# Tuning a nanobody against a SleB-type cell wall hydrolase domain

The target is a cell wall hydrolase SleB domain-containing protein from Pteriomorphia, and the sequence shown may be only one domain of it. The binder is a nanobody of 120 residues. Everything here is a computed prediction, both structures and binding effects; nothing was measured.

Target sequence: MTTPTRPWANGAVLGWPSAMSSSEEEKTECPEYSMCFPWSHFPCNIEALTDRVTRVVFGEARGEPYLGQLAVAYTIVNRVGHAGFPNNITAVLSQKAGAKHQYETLDLPEHTANYNAAKASNSDEYKNCTQAAQSALCRTEPDPTGCAVNFCAVDPCAATDSNDWWTAVNKMKIGNHYFICLVPK

Starting nanobody: QVQLQESGGGLVQAGGSLRLSCAASGSTFDLDDMGWYRQAPGKEREQVAGILNNGLTKYADSVKGRFTISRDNDTVYLQMNSLKPEDTAVYYCAAAQYWFGPSSRIEKYWGQGTQVTVSS

The two are predicted to dock like this:
Amino acid sequence: MTTPTRPWANGAVLGWPSAMSSSEEEKTECPEYSMCFPWSHFPCNIEALTDRVTRVVFGEARGEPYLGQLAVAYTIVNRVGHAGFPNNITAVLSQKAGAKHQYETLDLPEHTANYNAAKASNSDEYKNCTQAAQSALCRTEPDPTGCAVNFCAVDPCAATDSNDWWTAVNKMKIGNHYFICLVPK
Amino acid sequence: QVQLQESGGGLVQAGGSLRLSCAASGSTFDLDDMGWYRQAPGKEREQVAGILNNGLTKYADSVKGRFTISRDNDTVYLQMNSLKPEDTAVYYCAAAQYWFGPSSRIEKYWGQGTQVTVSS
Repeated sequence: MTTPTRPWANGAVLGWPSAMSSSEEEKTECPEYSMCFPWSHFPCNIEALTDRVTRVVFGEARGEPYLGQLAVAYTIVNRVGHAGFPNNITAVLSQKAGAKHQYETLDLPEHTANYNAAKASNSDEYKNCTQAAQSALCRTEPDPTGCAVNFCAVDPCAATDSNDWWTAVNKMKIGNHYFICLVPK
Repeated sequence: QVQLQESGGGLVQAGGSLRLSCAASGSTFDLDDMGWYRQAPGKEREQVAGILNNGLTKYADSVKGRFTISRDNDTVYLQMNSLKPEDTAVYYCAAAQYWFGPSSRIEKYWGQGTQVTVSS
């Protein structure tokens, strides 16, 4: 498989080689580019971050076609660059509305149990969701949605179509989900 | 059940200032969106200003440069300077939670309103 020709700005990568390891890896945010390079001495837990993204993709889309899994994975990455969302992967995944996560699967213990079983057996569903997560994080496959930060099972998507801040654009259906980009009103 | 309580309304002379406050109770969670709306007699309710929990703000053109919205957790403030008779209205605090996942939904909450009257 061909490697990406430069998924990030060249200068940003060159400024990281002396980063110190930290005993508090769970509290240190990984730079996004660290997940796409074989730098095992980064001061953050890259494997744990990738696993968390895979867990979300699995819980939200394990029964979807691969392109739908990739699209869900891309919503996580695309939120990082969007003014309405947190500016790093860990915060995007942890984001809540009230007591519930924005990625609803994280509030469902049975989804965690199913994920752990799929991971332990290295099931095809787990492998596909892992590929989708890694591809979105490293941008090694094109984003099938272009810019989506939201998805929903029912058209219209209430939070997308009736909010006061964002206009829904580029709505598209992949599998059983509608994927939507949001631009300022 | 989130409840919003406004304070700080009243009568003021044109050119004066008022500071509105709104505190959310009945929930300890951050609300995604808080803001202020106003409704003058015989007119439709309009958004005056809004602020997200990440600090992003917006303003109606008619108040830009005169009003400043700010937020401390689930308390939102509206500093209103250089008030004009046209600013006379009932001001409502509003808040919302947005869910952007497969069960996409919005929950909106409204205060009871506070009167602001600007005399010439």

Both chains are numbered sequentially from their first residue, so the nanobody numbers are not those of a standard antibody scheme.

## The site and the starting interface

The modelled site on the target combined a nonpolar part, including F85, F151, W165, W166 and L182, with charged residues such as K96, K100, E104 and D164.

The nanobody's CDR2 leaned on the target's tryptophans: L52 and K58 packed against W165, and L56 against both W165 and W166. In CDR1, D33 hydrogen-bonded to W165, although its negative charge sat close to that of D164. K108, at the end of CDR3, formed a salt bridge with D164.

The rest of CDR3 covered the remaining surface. F100 packed among F85, N150, A159 and L182, P102 touched E60 and F151, S103 hydrogen-bonded to E104, and the S104 side chain hydrogen-bonded to the backbone of A158 and A159. I106 packed nearby, from A158 to N163.

Each step below introduced one set of substitutions into the incumbent, the best design so far.

## Step 1: F to L at 100, P to R at 102, S to R at 104

This step combined three CDR3 substitutions: F to L at position 100, P to R at position 102 and S to R at position 104. The takeaway was that predicted binding deteriorated by a wide margin, so the starting design remained the incumbent. The model gave no dependable placement for the new side chains, so their contacts cannot be read. The old ones had supplied F100's nonpolar packing, P102's contacts with E60 and F151, and S104's hydrogen bonds. Two long, charged side chains in place of compact, uncharged ones may have fitted poorly, but the three effects cannot be separated.

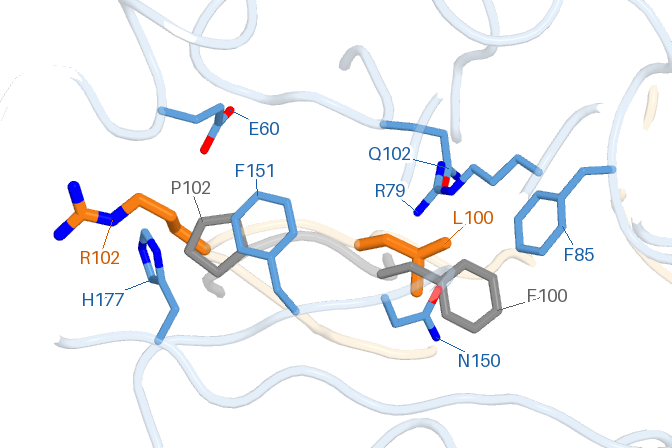
F to L at position 100 and P to R at position 102, with the old side chains in gray, the new ones in orange and target residues including F85, N150 and F151 in blue. Here and below, any dashes link polar atoms that lie close in one sampled model; some don't hold up in repeat predictions, and the text doesn't count them.

## Step 2: N to W at 53, P to L at 102

The substitutions were N to W at position 53 in CDR2 and P to L at position 102 in CDR3. Binding to the target was predicted, tentatively, to improve, and this design became the new incumbent. N53 had made no steady contact. W53 packed on F85 and P86, and its side chain hydrogen-bonded to the backbone of G84. At 102, the proline's contact with E60 and its backbone pairing with A153 gave way to leucine packing on F151, C152, A153 and H177. Extra nonpolar contact is a plausible reason, though the two substitutions were not tested apart.

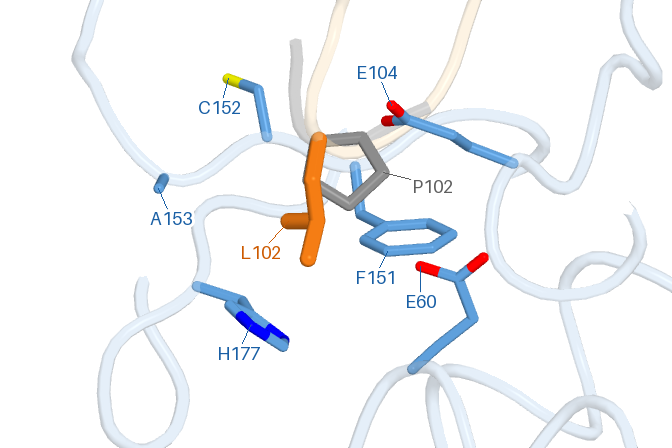
P to L at position 102, beside target residues E60, F151, C152, A153 and H177.

## Step 3: D to N at 30, D to W at 33, L to T at 56

Here D to N at position 30 and D to W at position 33, both in CDR1, joined L to T at position 56 in CDR2. Predicted affinity turned out much lower, and the incumbent stayed. N30 gained packing on K96. W33 still packed on W165 but lost the hydrogen bond D33 had made there, while T56 kept W165 and lost W166. Removing D33 also removed a like charge near D164, which might have been expected to help. Losing the aspartate's polar contact may have mattered more, but the result belongs to the trio.

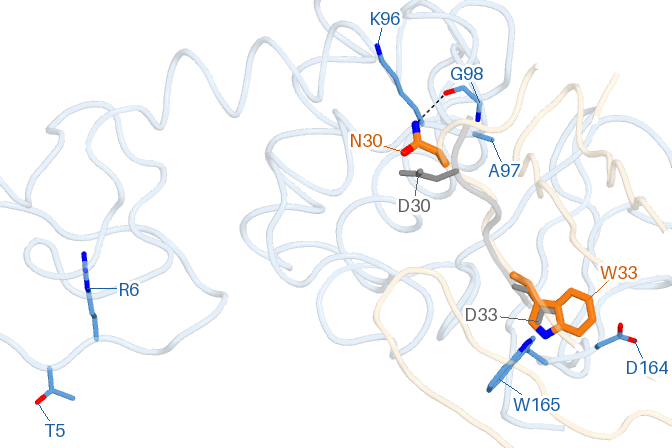
D to W at position 33 and D to N at position 30, with target residues including K96, D164 and W165.

## Step 4: L to A at 56, T to L at 57, S to R at 103

This set held L to A at position 56 and T to L at position 57 in CDR2, plus S to R at position 103 in CDR3. Predicted affinity stood far below that of the incumbent, which was kept. None of the new side chains could be placed dependably. L56 had packed on W165 and W166, T57 had only grazed W165, and S103 had hydrogen-bonded to E104. An arginine facing the acidic E104 looks reasonable on charge alone, so the contacts do not explain the drop. Lost nonpolar surface at 56 is one possibility.

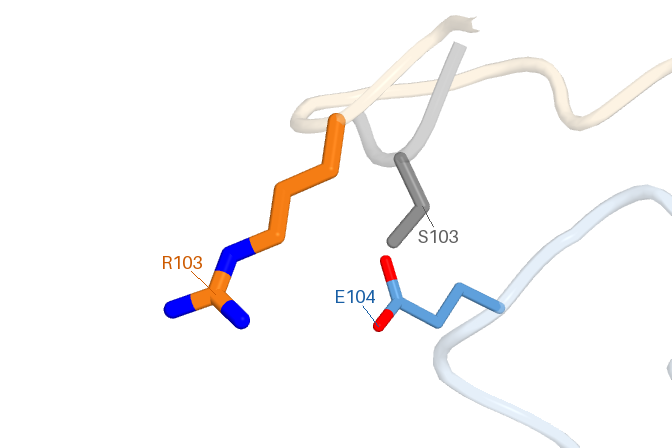
S to R at position 103, opposite target residue E104.

## Step 5: D to T at 32, Q to T at 97, I to Y at 106

The substitutions were D to T at position 32 in CDR1, with Q to T at position 97 and I to Y at position 106 in CDR3. The complex was predicted to be about equally stable, so the incumbent was retained. T32 made only slight contact with A97, and T97 packed on that same residue. Y106 kept S162 and N163 and added A159. Elsewhere, Y98 gained a hydrogen bond to W166, while D33 lost its bond to W165 and S104 lost one to the backbone of A159. These gains and losses may have roughly cancelled.

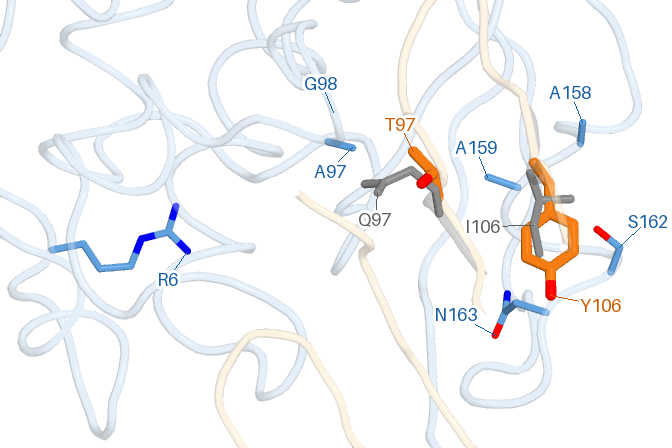
I to Y at position 106 and Q to T at position 97, near target residues A97, A159, S162 and N163.

## Step 6: L to W at 52, L to V at 56, S to N at 103

Two CDR2 substitutions, L to W at position 52 and L to V at position 56, came with S to N at position 103 in CDR3. The takeaway was that predicted binding held steady, and the incumbent did not change. W52 packed on G84, W165 and W166, and its side chain hydrogen-bonded to the backbone of G84. V56 kept only a faint contact with W165, and N103 preserved the hydrogen bond to E104. S104 exchanged its two bonds to the target backbone for one to N150. The larger ring at 52 may have compensated for the smaller side chain at 56.

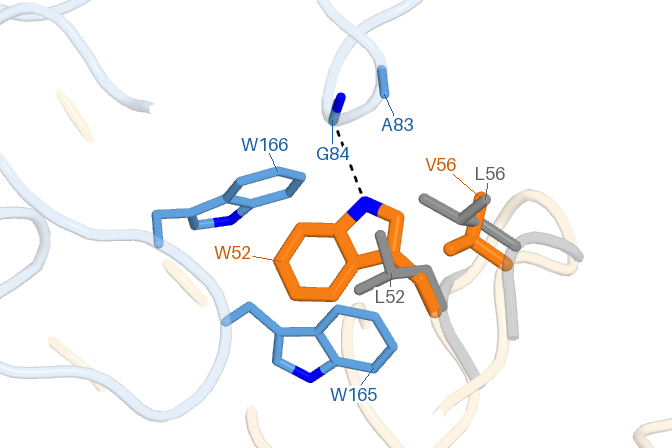
L to W at position 52 and L to V at position 56, around target residues A83, G84, W165 and W166.

## Step 7: D to L at 30, F to L at 100, G to S at 101

This step paired D to L at position 30 in CDR1 with F to L at position 100 and G to S at position 101 in CDR3. Binding was predicted, tentatively, to be reduced, and the incumbent stayed. Position 30 made no steady contact before or after. L100 kept F85, N150 and A159 but lost L182, even though its backbone gained a hydrogen bond to R79. At 101, the glycine's backbone bonds to N150 and F151 disappeared; S101 instead packed on E104 and hydrogen-bonded to the backbone of Q102. Leucine's lack of an aromatic ring may have weakened the packing, but the serine is an equally open suspect.

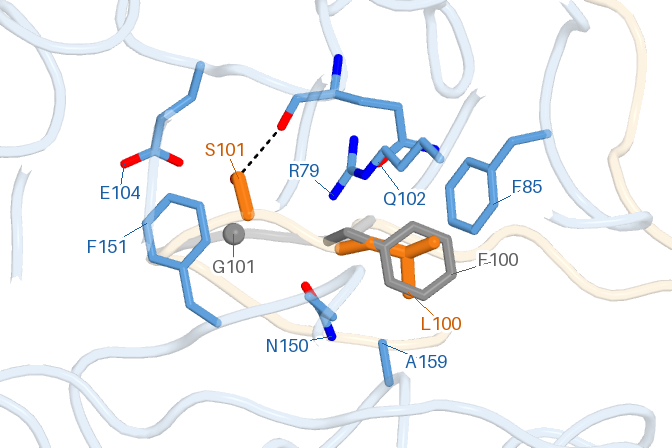
F to L at position 100 and G to S at position 101, with target residues including R79, F85, Q102 and N150.

## Step 8: G to E at 50, F to M at 100, S to R at 104

The set was G to E at position 50 in CDR2, with F to M at position 100 and S to R at position 104 in CDR3. Predicted affinity turned out far lower, leaving the incumbent in place. Again the model offered no dependable placement for the new side chains. G50 had barely met W165, whereas F100 and S104 had both been well engaged. Introducing two charged, much larger side chains may have disturbed the fit, though no single substitution can be blamed.

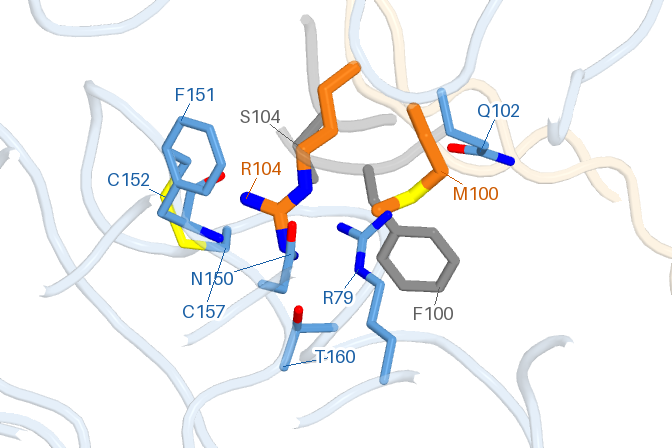
F to M at position 100 and S to R at position 104, laid onto the pose of the earlier design, near target residues including Q102, N150 and T160.

## Step 9: F to I at 29, L to Y at 56, S to Q at 104

F to I at position 29 in CDR1, L to Y at position 56 in CDR2 and S to Q at position 104 in CDR3 were made together. Predicted affinity stood below that of the incumbent, which was kept. I29 held only weak contact with A97 and G98. Y56 left W165 and W166 for A83. Q104 gained much: packing on C152, C157 and A159, a hydrogen bond to T160, and more bonds to the target backbone. More contacts at 104 therefore did not bring a better prediction; the longer side chain may have carried a cost of its own.

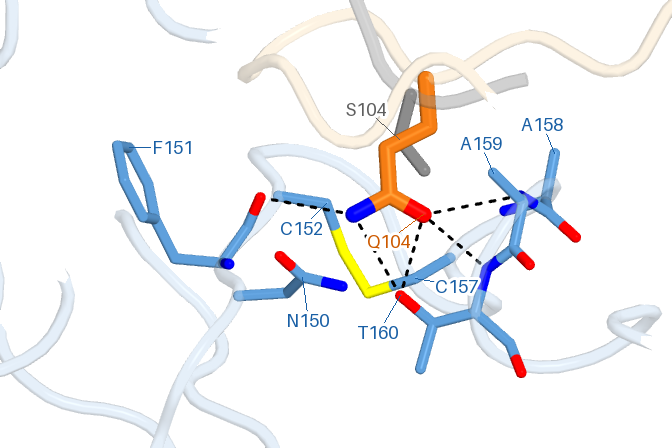
S to Q at position 104, among target residues N150, C152, C157, A159 and T160.

## Step 10: I to R at 51, Y to L at 98

The substitutions were I to R at position 51 in CDR2 and Y to L at position 98 in CDR3. The complex was predicted to be less stable, and the incumbent stayed. Position 51 only brushed W165 in either form. L98 kept the backbone hydrogen bond to Q102 but lost the tyrosine's packing on N163. The loss of an aromatic ring at 98 may have contributed, but the new charge at 51 cannot be excluded.

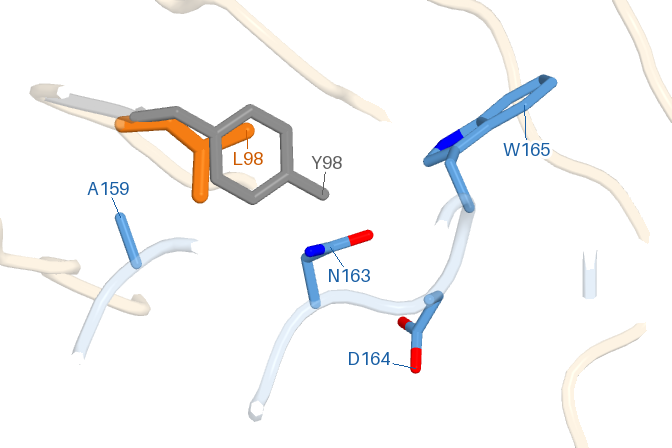
Y to L at position 98, near target residues A159, N163, D164 and W165.

## Step 11: D to W at 30, F to D at 100

This pair was D to W at position 30 in CDR1 and F to D at position 100 in CDR3. The takeaway was a large predicted deterioration in binding, so the incumbent held. Neither new side chain had a dependable placement. F100 had packed against F85 and L182, and a negatively charged aspartate would probably suit such nonpolar neighbours poorly. The tryptophan's share remains unknown.

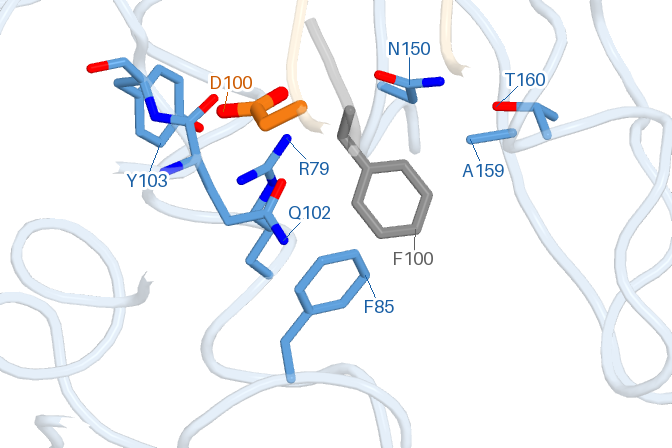
F to D at position 100, laid onto the pose of the earlier design, near target residues including F85, Q102 and N150.

## Step 12: Q to Y at 97, S to H at 103, I to Y at 106

Three CDR3 substitutions came together: Q to Y at position 97, S to H at position 103 and I to Y at position 106. Binding was predicted, tentatively, to improve, and this design became the new incumbent. Y97 packed on A97 and G98, which the glutamine had only grazed. H103 kept the hydrogen bond to E104 and also packed on it. Y106 packed on A158 and S162 and hydrogen-bonded to S162. G101 lost its backbone bonds to N150 and F151. Side chains offering both a ring and a polar group may suit this mixed surface.

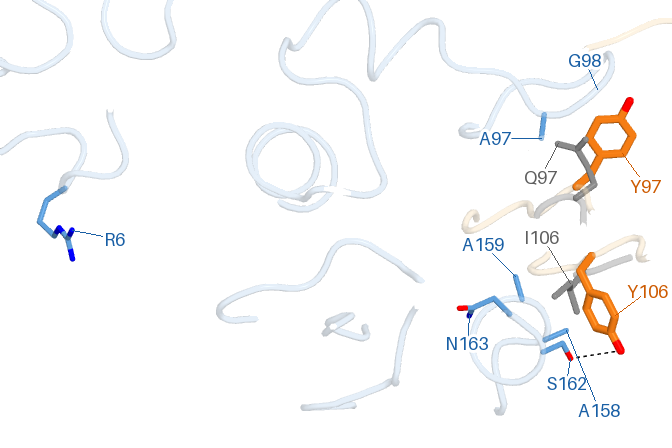
I to Y at position 106 and Q to Y at position 97, with target residues including A97, G98, A158 and S162.

## Step 13: G to S at 50, S to M at 104, R to Y at 105

G to S at position 50 in CDR2 joined S to M at position 104 and R to Y at position 105 in CDR3. Predicted affinity turned out much lower, and the incumbent was kept. S50 packed on W165. M104 packed on N150, C157, A159 and T160 but gave up the serine's hydrogen bonds to the target backbone. Y105 removed a positive charge near K100 and barely touched A159. Y98 and F100 both lost packing on A159. The bulk of methionine may have disturbed its neighbours, but the trio was not separated.

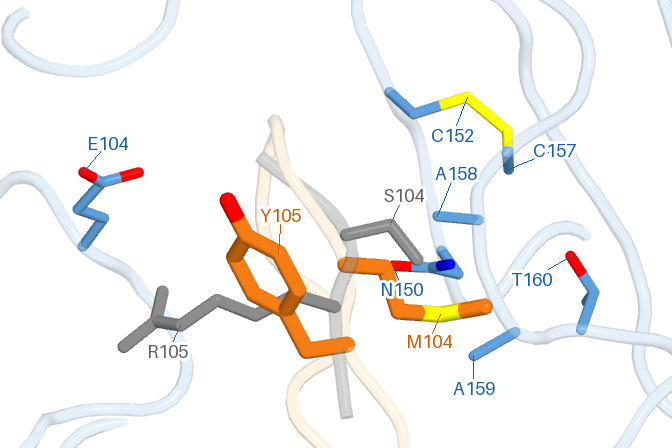
S to M at position 104 and R to Y at position 105, near target residues including N150, C157, A159 and T160.

## Step 14: F to D at 29, Y to F at 98, S to G at 104

The substitutions were F to D at position 29 in CDR1, with Y to F at position 98 and S to G at position 104 in CDR3. Predicted affinity stood above that of the incumbent, and this design replaced it. D29 paired with G98 through the backbone and packed on A99. The neighbouring D30 now packed on K96 and A97, and its side chain hydrogen-bonded to the backbone of A99. F98 kept its backbone bond to Q102 and reached W166. G104 gave up the serine's hydrogen bonds, and W99 lost its contacts with K100. Negative charge near K96 and K100 may have helped.

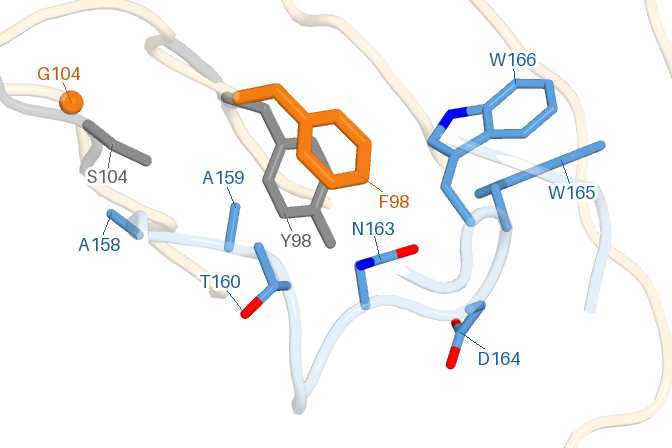
Y to F at position 98 and S to G at position 104, with target residues including A158, A159, N163 and W166.

## Step 15: W to L at 53, K to H at 58, Y to F at 106

This step set W to L at position 53 and K to H at position 58, both in CDR2, beside Y to F at position 106 in CDR3. The complex was predicted to be far less stable, and the incumbent stayed. L53 lost the packing on F85 and P86 and the hydrogen bond to the backbone of G84. H58 kept the lysine's contacts with D164 and W165. F106 held A159 but lost S162 and N163, and the D29 and D30 contacts with G98 and A99 also vanished. Losing the large ring at 53 is a plausible contributor.

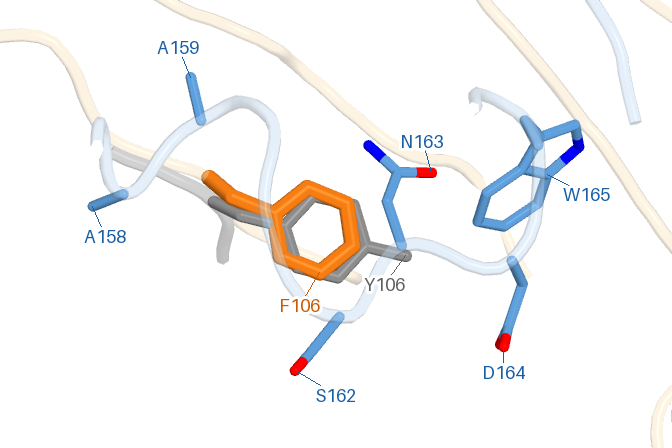
Y to F at position 106, near target residues A159, S162, N163 and W165.

## The best design

The design from step 14 finished as the overall best, with predicted binding far better than that of the starting nanobody. It carried D29, W53, Y97, F98, L102, H103, G104 and Y106.

Final nanobody: QVQLQESGGGLVQAGGSLRLSCAASGSTDDLDDMGWYRQAPGKEREQVAGILWNGLTKYADSVKGRFTISRDNDTVYLQMNSLKPEDTAVYYCAAAYFWFGLHGRYEKYWGQGTQVTVSS

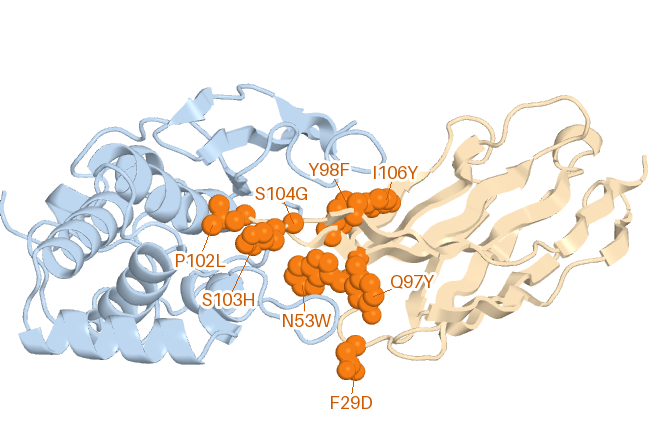
The whole final complex, with the target in pale blue, the nanobody in pale orange and the side chains that differ from the start as orange spheres.

## What this target wants from a binder

The predictions favor a broad aromatic and nonpolar contact surface, framed by a few well-placed polar and charged groups. Most substitutions were tested in groups, so these lessons are leanings.

At position 100, they favor keeping phenylalanine against F85, N150 and L182: every set that replaced it, with leucine, methionine or aspartate, fared worse. Tryptophan at 53 suits G84, F85 and P86, and leucine at 102 suits the patch around F151 and H177. Position 98 appears to want an aromatic ring, and tyrosine at 97 and 106 appeared in the improved designs. Position 56 seems best left as leucine beside W165, although valine was tolerated alongside tryptophan at 52.

Among polar positions, D33 is worth keeping for W165, and K108 for its salt bridge with D164. Histidine at 103 suits E104, while aspartates at 29 and 30 sit well near the target's K96 to K100 loop.

The main things to avoid are bulk at 104, where arginine, glutamine and methionine all appeared in weaker sets while glycine appeared in the best one, and charge at 100. Replacing G50 or G101 also looks risky. Finally, a longer contact list is no guarantee: glutamine at 104 gained many contacts in a design still predicted to bind less well.